# Changing a nanobody's interface with a Methanocorpusculaceae protein adenylyltransferase

This site posed a mixed chemical problem: covering aromatic and aliphatic side chains on helices while satisfying the polar backbone of a neighbouring strand. The target was a protein adenylyltransferase from Methanocorpusculaceae, and the binder was a nanobody. Nothing was measured in a lab, so every structure and outcome here was computed.

Target sequence: MSIRQTVLETLEHEYPYLQERFGLVQLRLFGSVSRGEDSEESDIDLLYIFKPEYETYQNLFALHEYLTELFGRKVDLVSEEWSGERFLSVVLQDAVTCSAGGMA

Starting nanobody: QVQLVESGGGLVQAGGSLRLSCAASGYTSSIGAYGWYRQAPGKERELVAGIDRDTGKTYYADSVKGRFTISRDNAKNTVYLQMNSLKPEDTAVYYCAAIALGDIISFYWGQGTQVTVSS

Backbone model:
């Protein structure tokens, strides 16, 4: 049973807060959950970009803790800025991007 | 994979001190930062102190500034939390944490150590 819809609805509701509190420029769901191929043991995979002044280990600890608590399961964070272009071109095909007006 | 093992917790009277230690093992070269978290009963887990492994830059929650000191010994792969002027409000399970850098940013946690501050 996929958690895809639940995760998307939660991200849509939470994204304005996440953006304000953690200084996110971008947050995208990718991986098995984004494709609806997840199991009960699947991690939630997220690509992130922070505003420059939010690029700190303190903020990264805080974001990870918040998201883990929010979803009640393990969250994997991947820096979009540190990812290679080939990796991004593959994962972005199925990724769902957060925005103020919803998920796309 | 990184493993973290805490020690040094216990019972102490208000105004007293404790020193927590956390030994890291495994793929420790990937560690970018250490943190100490605490969770009191009925409360959310909170980041108490953090330290950049390479630069030694520190962070402290306002509630512990001036009383707690985080430090690390990279040769021993160990992080410490010196806790002075302890208050009953500091009673919690304290967790060592680490951020390991890689394609996926990995977060590791110790088992926790109980700190109890009696009045």
């Amino acid at each position: 049973m996929s958690i895809r819809q639940t995760v998307l609805e939660t991200l849509e509701h939470e994204y304005p807060y996440l953006q304000e509190r953690f200084g996110l420029v971008q947050l995208r769901l990718f991986g098995s959950v984004s494709r609806g191929e997840d199991s009960e043991e699947s991690d939630i995979d997220l690509l992130y970009i922070f505003k420059p002044e939010y690029e700190t280990y303190q903020n990264l600890f805080a974001l990870h803790e918040y998201l883990t608590e929010l979803f009640g399961r393990k969250v994997d964070l991947v820096s979009e800025e540190w990812s290679g272009e080939r990796f991004l071109s593959v994962v972005l095909q199925d990724a769902v991007t957060c925005s103020a007006g919803g998920m796309a | 994979q990184v493993q973290l093992v805490e020690s040094g917790g216990g019972l102490v009277q208000a105004g007293g001190s404790l020193r927590l230690s956390c030994a890291a093992s495994g793929y420790t070269s990937s560690i970018g930062a250490y943190g100490w978290y605490r969770q009191a009963p009925g409360k959310e887990r909170e980041l108490v102190a953090g330290i950049d492994r390479d630069t030694g830059k520190t962070y402290y929650a306002d509630s512990v500034k001036g009383r707690f000191t985080i430090s690390r010994d990279n040769a021993k792969n160990t992080v410490y939390l010196q806790m002075n002027s302890l208050k009953p409000e500091d009673t919690a399970v304290y967790y060592c944490a680490a951020i390991a850098l890689g394609d996926i940013i990995s977060f590791y946690w110790g088992q926790g150590t109980q700190v109890t501050v009696s009045s």

Numbering runs sequentially along each chain, with no antibody scheme. Initially, binder A33, D52, I99 and L101 lay against target Y57, while binder Y37, L47, A97, I99 and F107 surrounded target F61. Each candidate was compared with its parent, the best design up to that point.

## L101->N and I105->L

Together, L101->N and I105->L were predicted to be severely damaging. In the parent's CDR3, L101 touched target Y57, while I105 met target Y48 and L60 and made a backbone hydrogen bond to L77. The candidate could not be placed reliably. Either the added polarity or the altered branching might have spoiled this nonpolar packing.

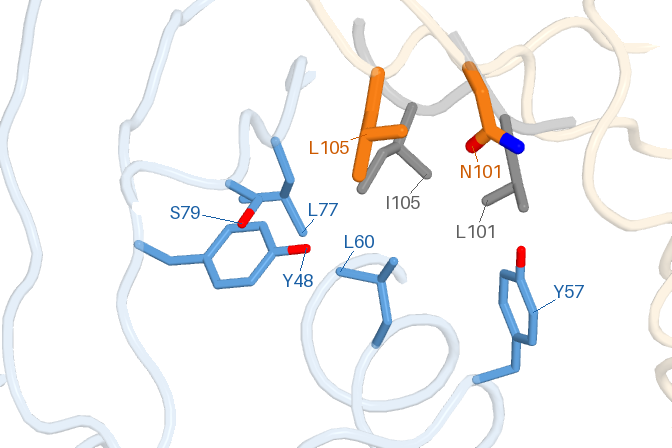
Binder L101->N and I105->L near target Y48, Y57, L60 and L77, with old side chains gray, new ones orange and target residues blue. Dashes in these pictures mark polar contacts in a single prediction; a bond that most other predictions lack is treated as absent in the text.

## I99->V

I99->V in CDR3 ranked worse than the parent. Valine kept the contacts with target Y57 and F61 but no longer reached L60, suggesting that isoleucine's extra carbon helped span this hydrophobic patch.

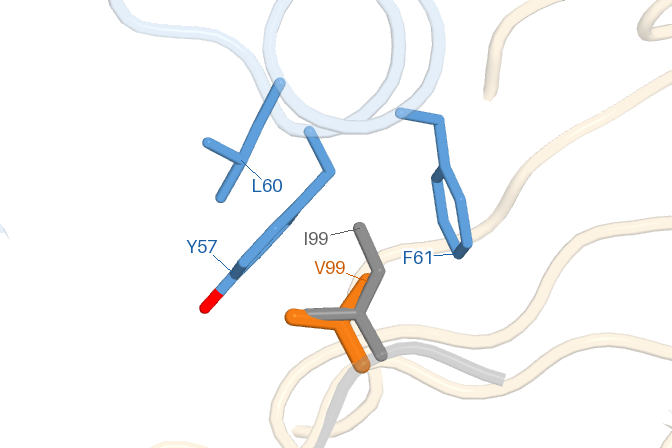
Binder I99->V beside target Y57, L60 and F61.

## Y59->R and L101->Y

The candidate with Y59->R and L101->Y underperformed heavily in silico. CDR2 Y59 had rested on target Q58, and CDR3 L101 on target Y57. With no dependable model of the new complex, the added charge and the added bulk remained equally suspect.

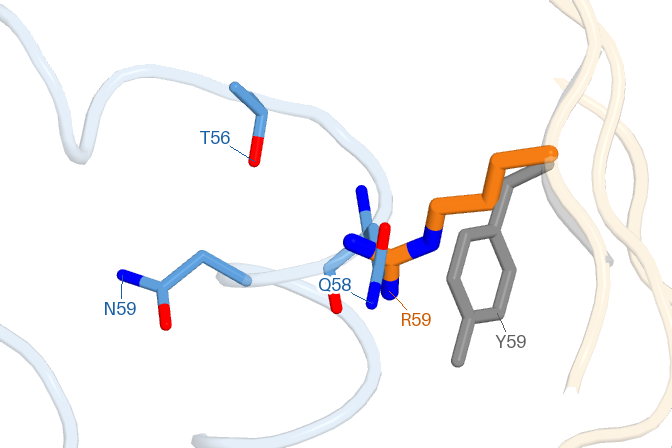
Binder Y59->R, overlaid on the parent's pose, near target T56, Q58 and N59.

## G35->S and Y59->N

Pairing G35->S with Y59->N ranked far worse. CDR1 G35 had only grazed target F61, while binder Y59 covered target Q58. The new pose was uncertain. Removing that ring or placing a hydroxyl near phenylalanine could each have been costly.

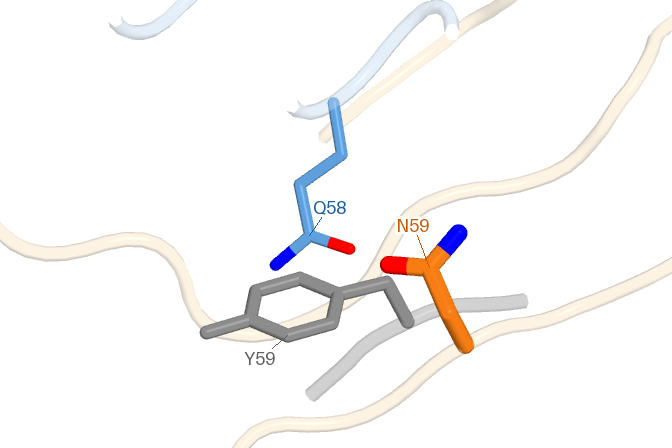
Binder Y59->N next to target Q58.

## G32->L and D103->L

G32->L in CDR1 with D103->L in CDR3 was predicted to be highly damaging. The original residues made marginal contact with target Y57 and V78, respectively. Leucines might in principle have covered these nonpolar neighbours, but no trustworthy pose emerged to explain the loss.

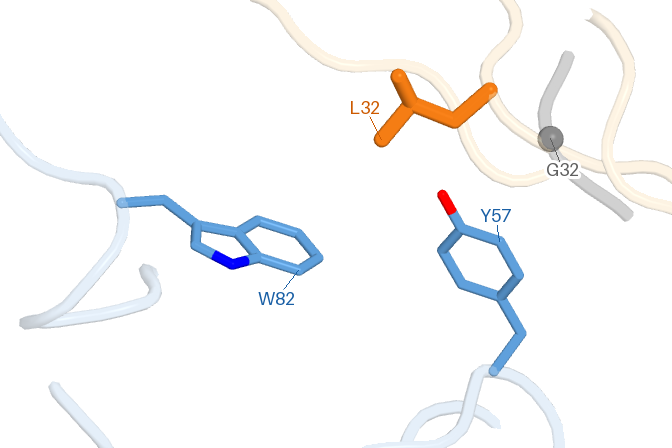
Binder G32->L with target Y57 and W82.

## I104->P

On its own, I104->P ranked far worse. CDR3 I104 had leaned on target D76, just before the backbone bond from binder I105 to target L77. Proline restricts the backbone and might have disturbed this parent's loop, although the candidate's placement was too uncertain to tell.

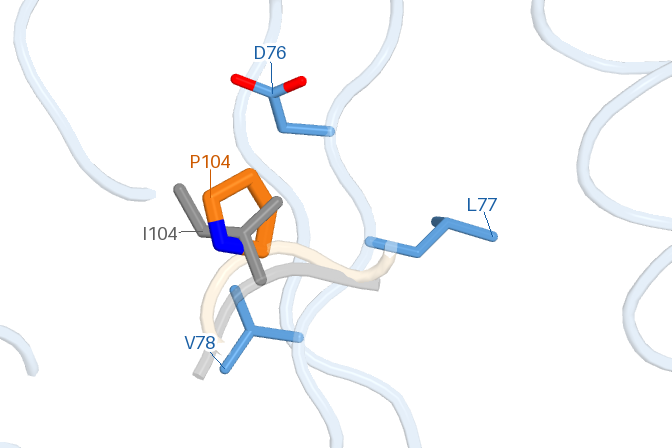
Binder I104->P alongside target D76, L77 and V78.

## I99->V and I105->V

Shortening two CDR3 side chains through I99->V and I105->V was predicted to be very damaging. Both isoleucines had touched target L60, and between them also reached Y48, Y57 and F61. The complex became uncertain, plausibly because too much hydrophobic surface had been trimmed away.

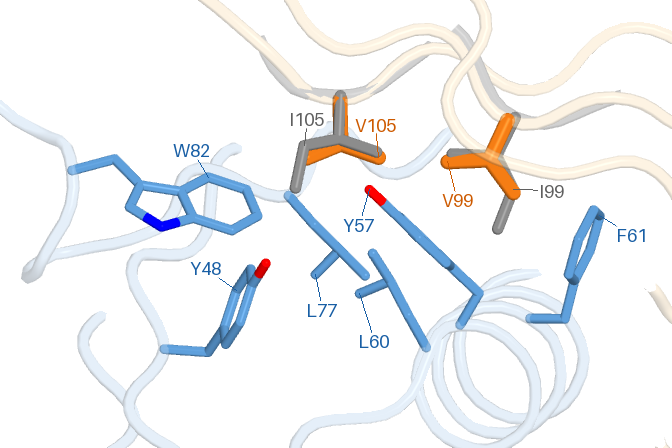
Binder I99->V and I105->V among target Y48, Y57, L60, F61 and L77.

## A33->P

A33->P underperformed by a wide margin in silico. This CDR1 alanine had sat against target Y57. Proline's ring might have crowded the tyrosine or bent the loop, but there was no reliable pose to check.

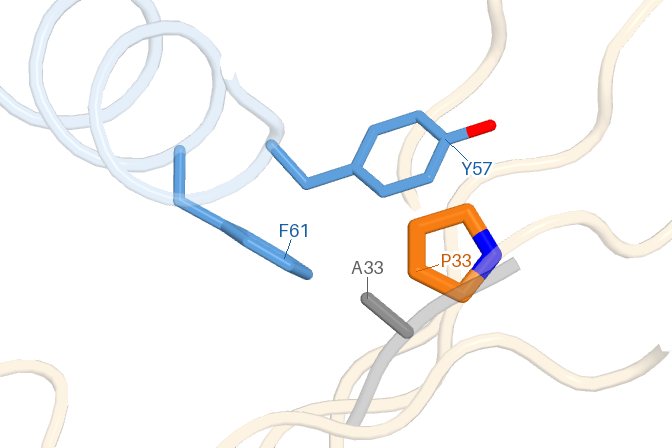
Binder A33->P near target Y57 and F61.

## G32->R and Y59->K

With G32->R and Y59->K, the nanobody ranked far worse. Long cationic chains replaced a glycine that skimmed target Y57 and a ring that lay on target Q58. Their new contacts could not be established, and neither change could be blamed alone.

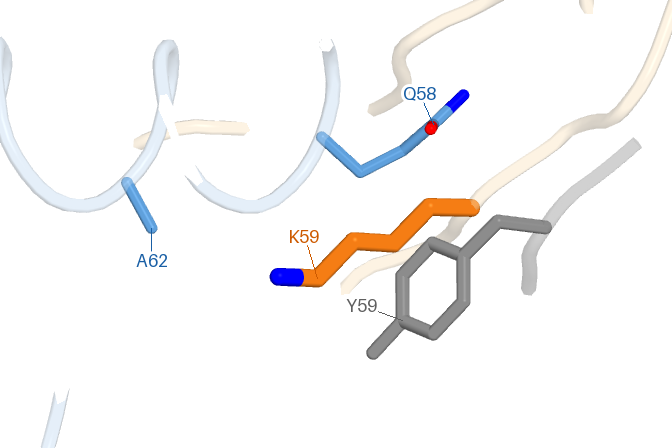
Binder Y59->K beside target Q58 and A62.

## I99->M and D103->R

The CDR3 pair I99->M and D103->R was predicted to be strongly damaging. Binder I99 had bridged target Y57, L60 and F61, whereas D103 hardly reached target V78. No convincing complex resulted. Flexible methionine might have fitted poorly, though the charge reversal could also have been responsible.

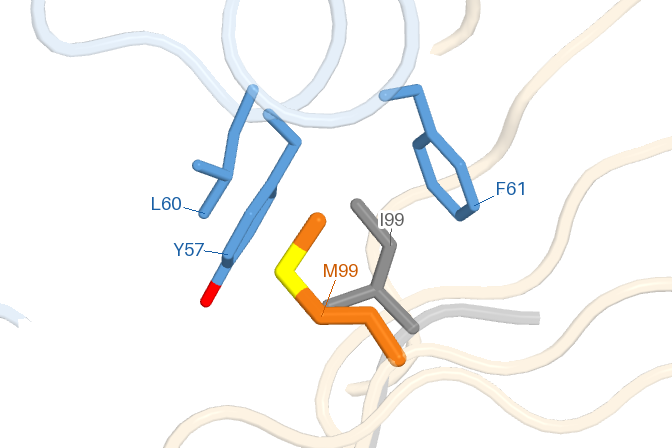
Binder I99->M against target Y57, L60 and F61.

## G32->A and D54->E

G32->A with D54->E was predicted to be tolerated, ranking about level. Alanine made fuller contact with target Y57, but binder L101 lost its own, possibly an even trade. CDR2 position 54 had no consistent target contact with either acid, and the parent was retained.

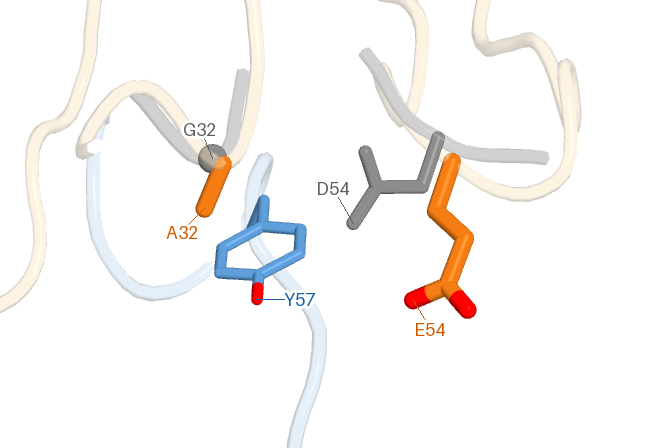
Binder G32->A and D54->E with target Y57.

## D52->E

D52->E left the ranking essentially unchanged and was not kept. Either acid at this CDR2 position lay against target Y57. As in the previous candidate, binder E44 was no longer near the like-charged target E69, with no evident benefit.

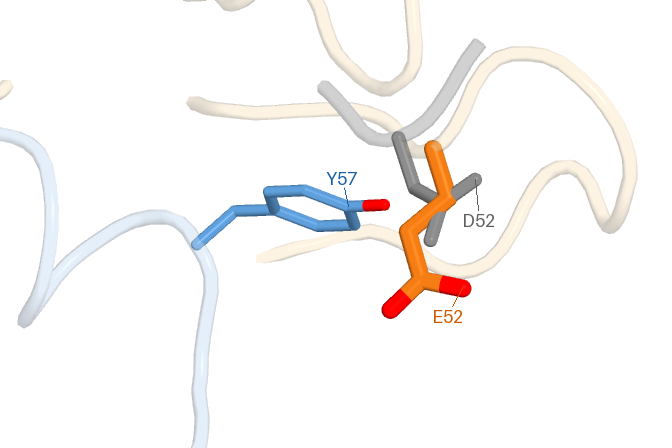
Binder D52->E next to target Y57.

## G35->L and K57->D

The combination of G35->L and K57->D outperformed the parent in silico. Where CDR1 glycine had scarcely reached target F61, leucine contacted both F61 and Q58. Binder position 57, in CDR2, had no persistent target contact before or after. Elsewhere, framework W109 gained contacts with target F61 and E65, binder I99 lost target L60, and binder E44 left the vicinity of target E69.

Filling space beside the phenylalanine was a plausible explanation, but the charge reversal could also have contributed. Both changes were carried forward.

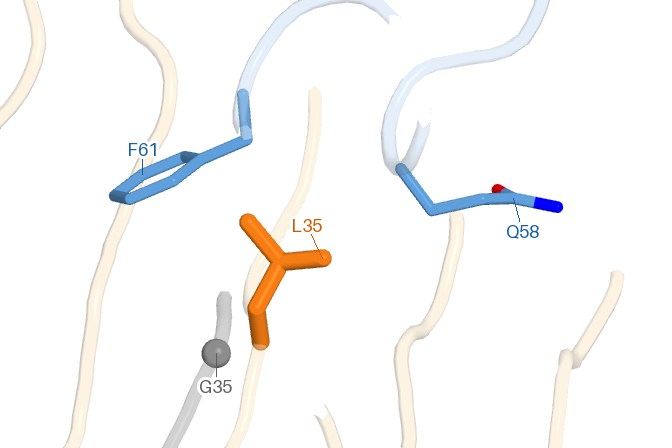
Binder G35->L beside target Q58 and F61.

## L35->M

L35->M ranked about the same as its new parent. Methionine held on to target F61 while giving up Q58, suggesting that the glutamine contact mattered little here. Leucine stayed.

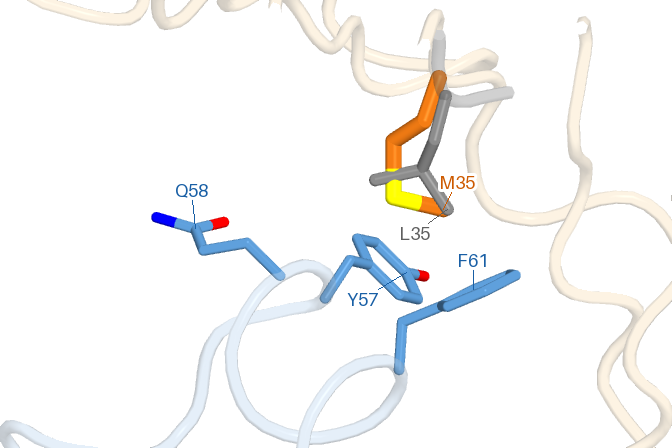
Binder L35->M near target Y57, Q58 and F61.

## G32->Y and I104->P

G32->Y with I104->P was predicted to be highly advantageous. The CDR1 tyrosine settled against target Y57, and proline preserved the contact with target D76. Binder G50, I51 and D57 also gained backbone hydrogen bonds to target Y57, suggesting a snugger fit between that residue and CDR2.

The same proline had fared very poorly alone in the starting design, so its effect apparently depended on the surrounding sequence. Both changes entered the parent.

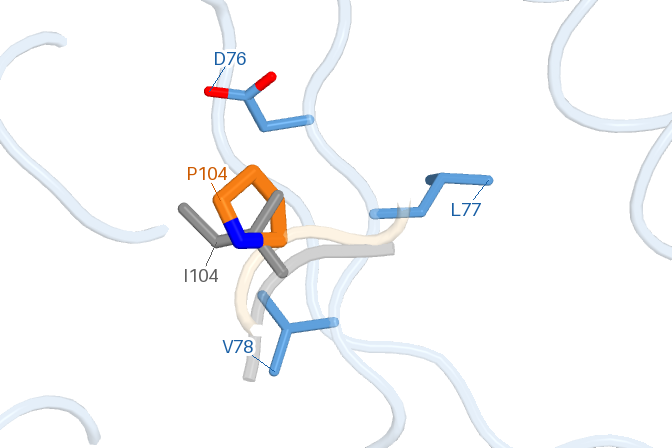
Binder I104->P along target D76, L77 and V78.

## G50->L and D57->T

Changing CDR2 through G50->L and D57->T ranked far worse. Both original residues had made backbone hydrogen bonds to target Y57, and the candidate had no credible pose. A side chain can disrupt a backbone contact by crowding it or shifting the main chain, which either change might have done.

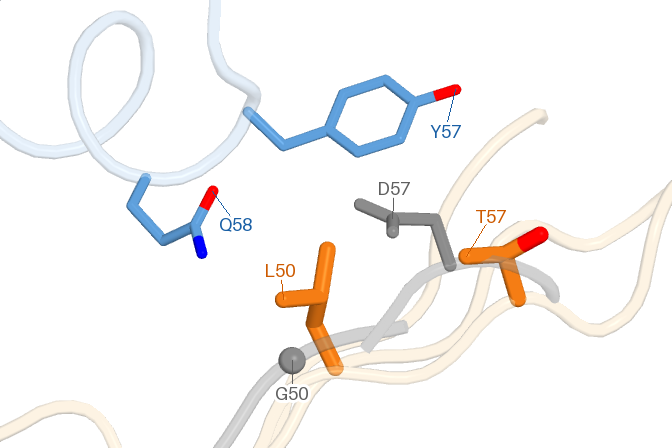
Binder G50->L and D57->T around target Y57 and Q58.

## D103->N

D103->N ranked better and was carried forward. Aspartate at this CDR3 position had only brushed target V78, while asparagine rested against both V78 and F87. The two side chains are similar in size, so removing the charge probably made it easier to approach these nonpolar residues.

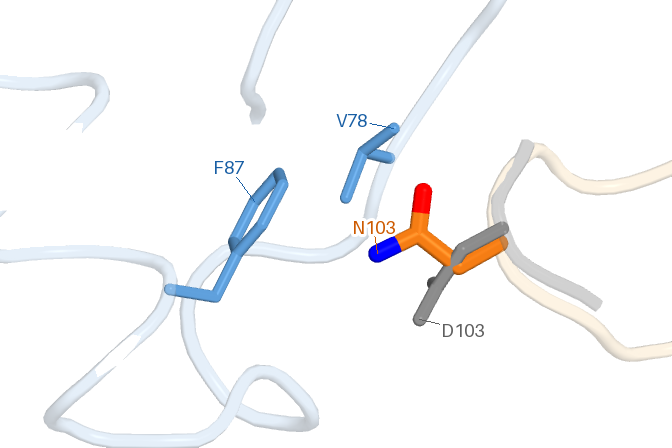
Binder D103->N with target V78 and F87.

## Y32->R

Y32->R underperformed sharply in silico. Arginine still touched target Y57 and even hydrogen-bonded to it. However, that tyrosine lost its packing with binder L35, present in this parent, and its bonds to the backbone of binder G50 and I51. One new hydrogen bond apparently could not replace that arrangement.

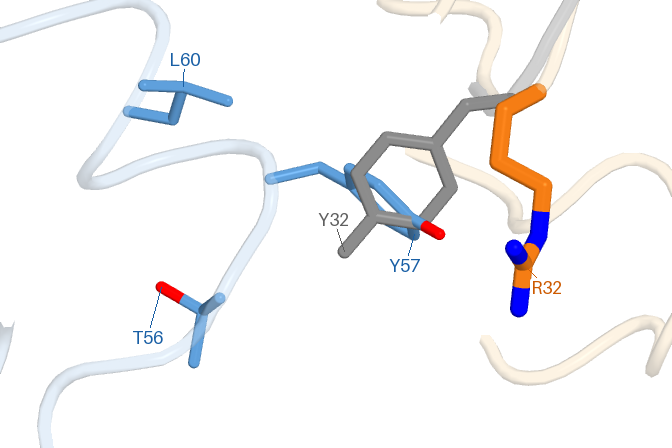
Binder Y32->R near target T56, Y57 and L60.

## Y32->G

The reversion Y32->G ranked worse. Glycine made only faint contact with target Y57, and although binder L101 returned to that ring, the contacts to it from binder L35, G50 and I51 disappeared. This isolated a contribution from binder Y32, probably in holding the target tyrosine against CDR2. Arginine had lost the same contacts at greater cost, perhaps because of its charge or length.

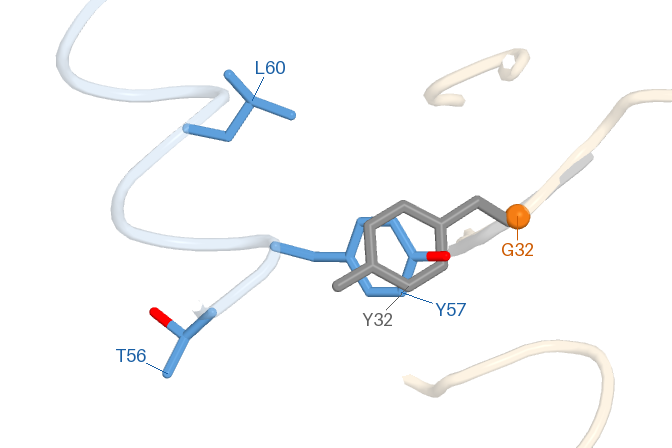
Binder Y32->G near target T56, Y57 and L60.

## The final design

The best design carried G32->Y, G35->L, K57->D, D103->N and I104->P. It ranked far better than the starting nanobody, and its interface was predicted with confidence.

Final sequence: QVQLVESGGGLVQAGGSLRLSCAASGYTSSIYAYLWYRQAPGKERELVAGIDRDTGDTYYADSVKGRFTISRDNAKNTVYLQMNSLKPEDTAVYYCAAIALGNPISFYWGQGTQVTVSS

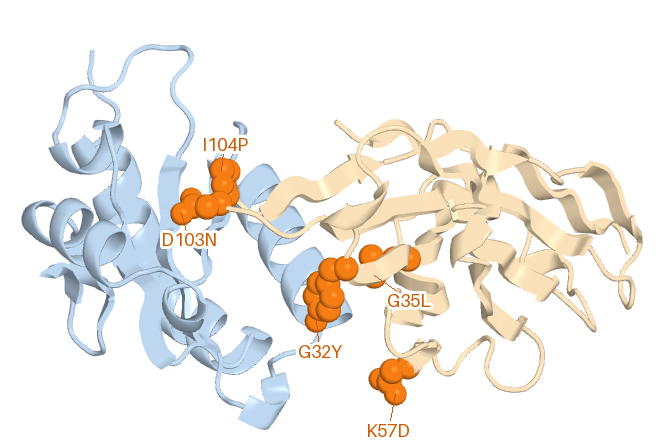
The whole final complex, with the target pale blue, the binder pale orange and side chains that differ from the start as orange spheres.

## What this target wants from a binder

The predictions favored enclosing target Y57 and F61. Around Y57, that meant a binder tyrosine at 32, a small alanine at 33, and backbone hydrogen bonds involving binder G50, I51, D57 and Y59. Either acid served at binder 52. Around target F61, leucine or methionine suited binder 35, alongside Y37, A97, I99, F107 and W109, the last also hydrogen-bonding to target E65.

Along the target strand, the favored CDR3 had neutral asparagine at 103 facing target V78 and F87, and I105 pairing with the backbone of target L77. Proline fitted binder 104 only in the company of other changes.

The predictions argued against shortening binder I99, putting proline at 33, or replacing Y32 with arginine or glycine. Every candidate that altered binder G50, Y59, L101 or I105 also ranked far worse, but each carried a second change, so the case for preserving any one of them was less direct.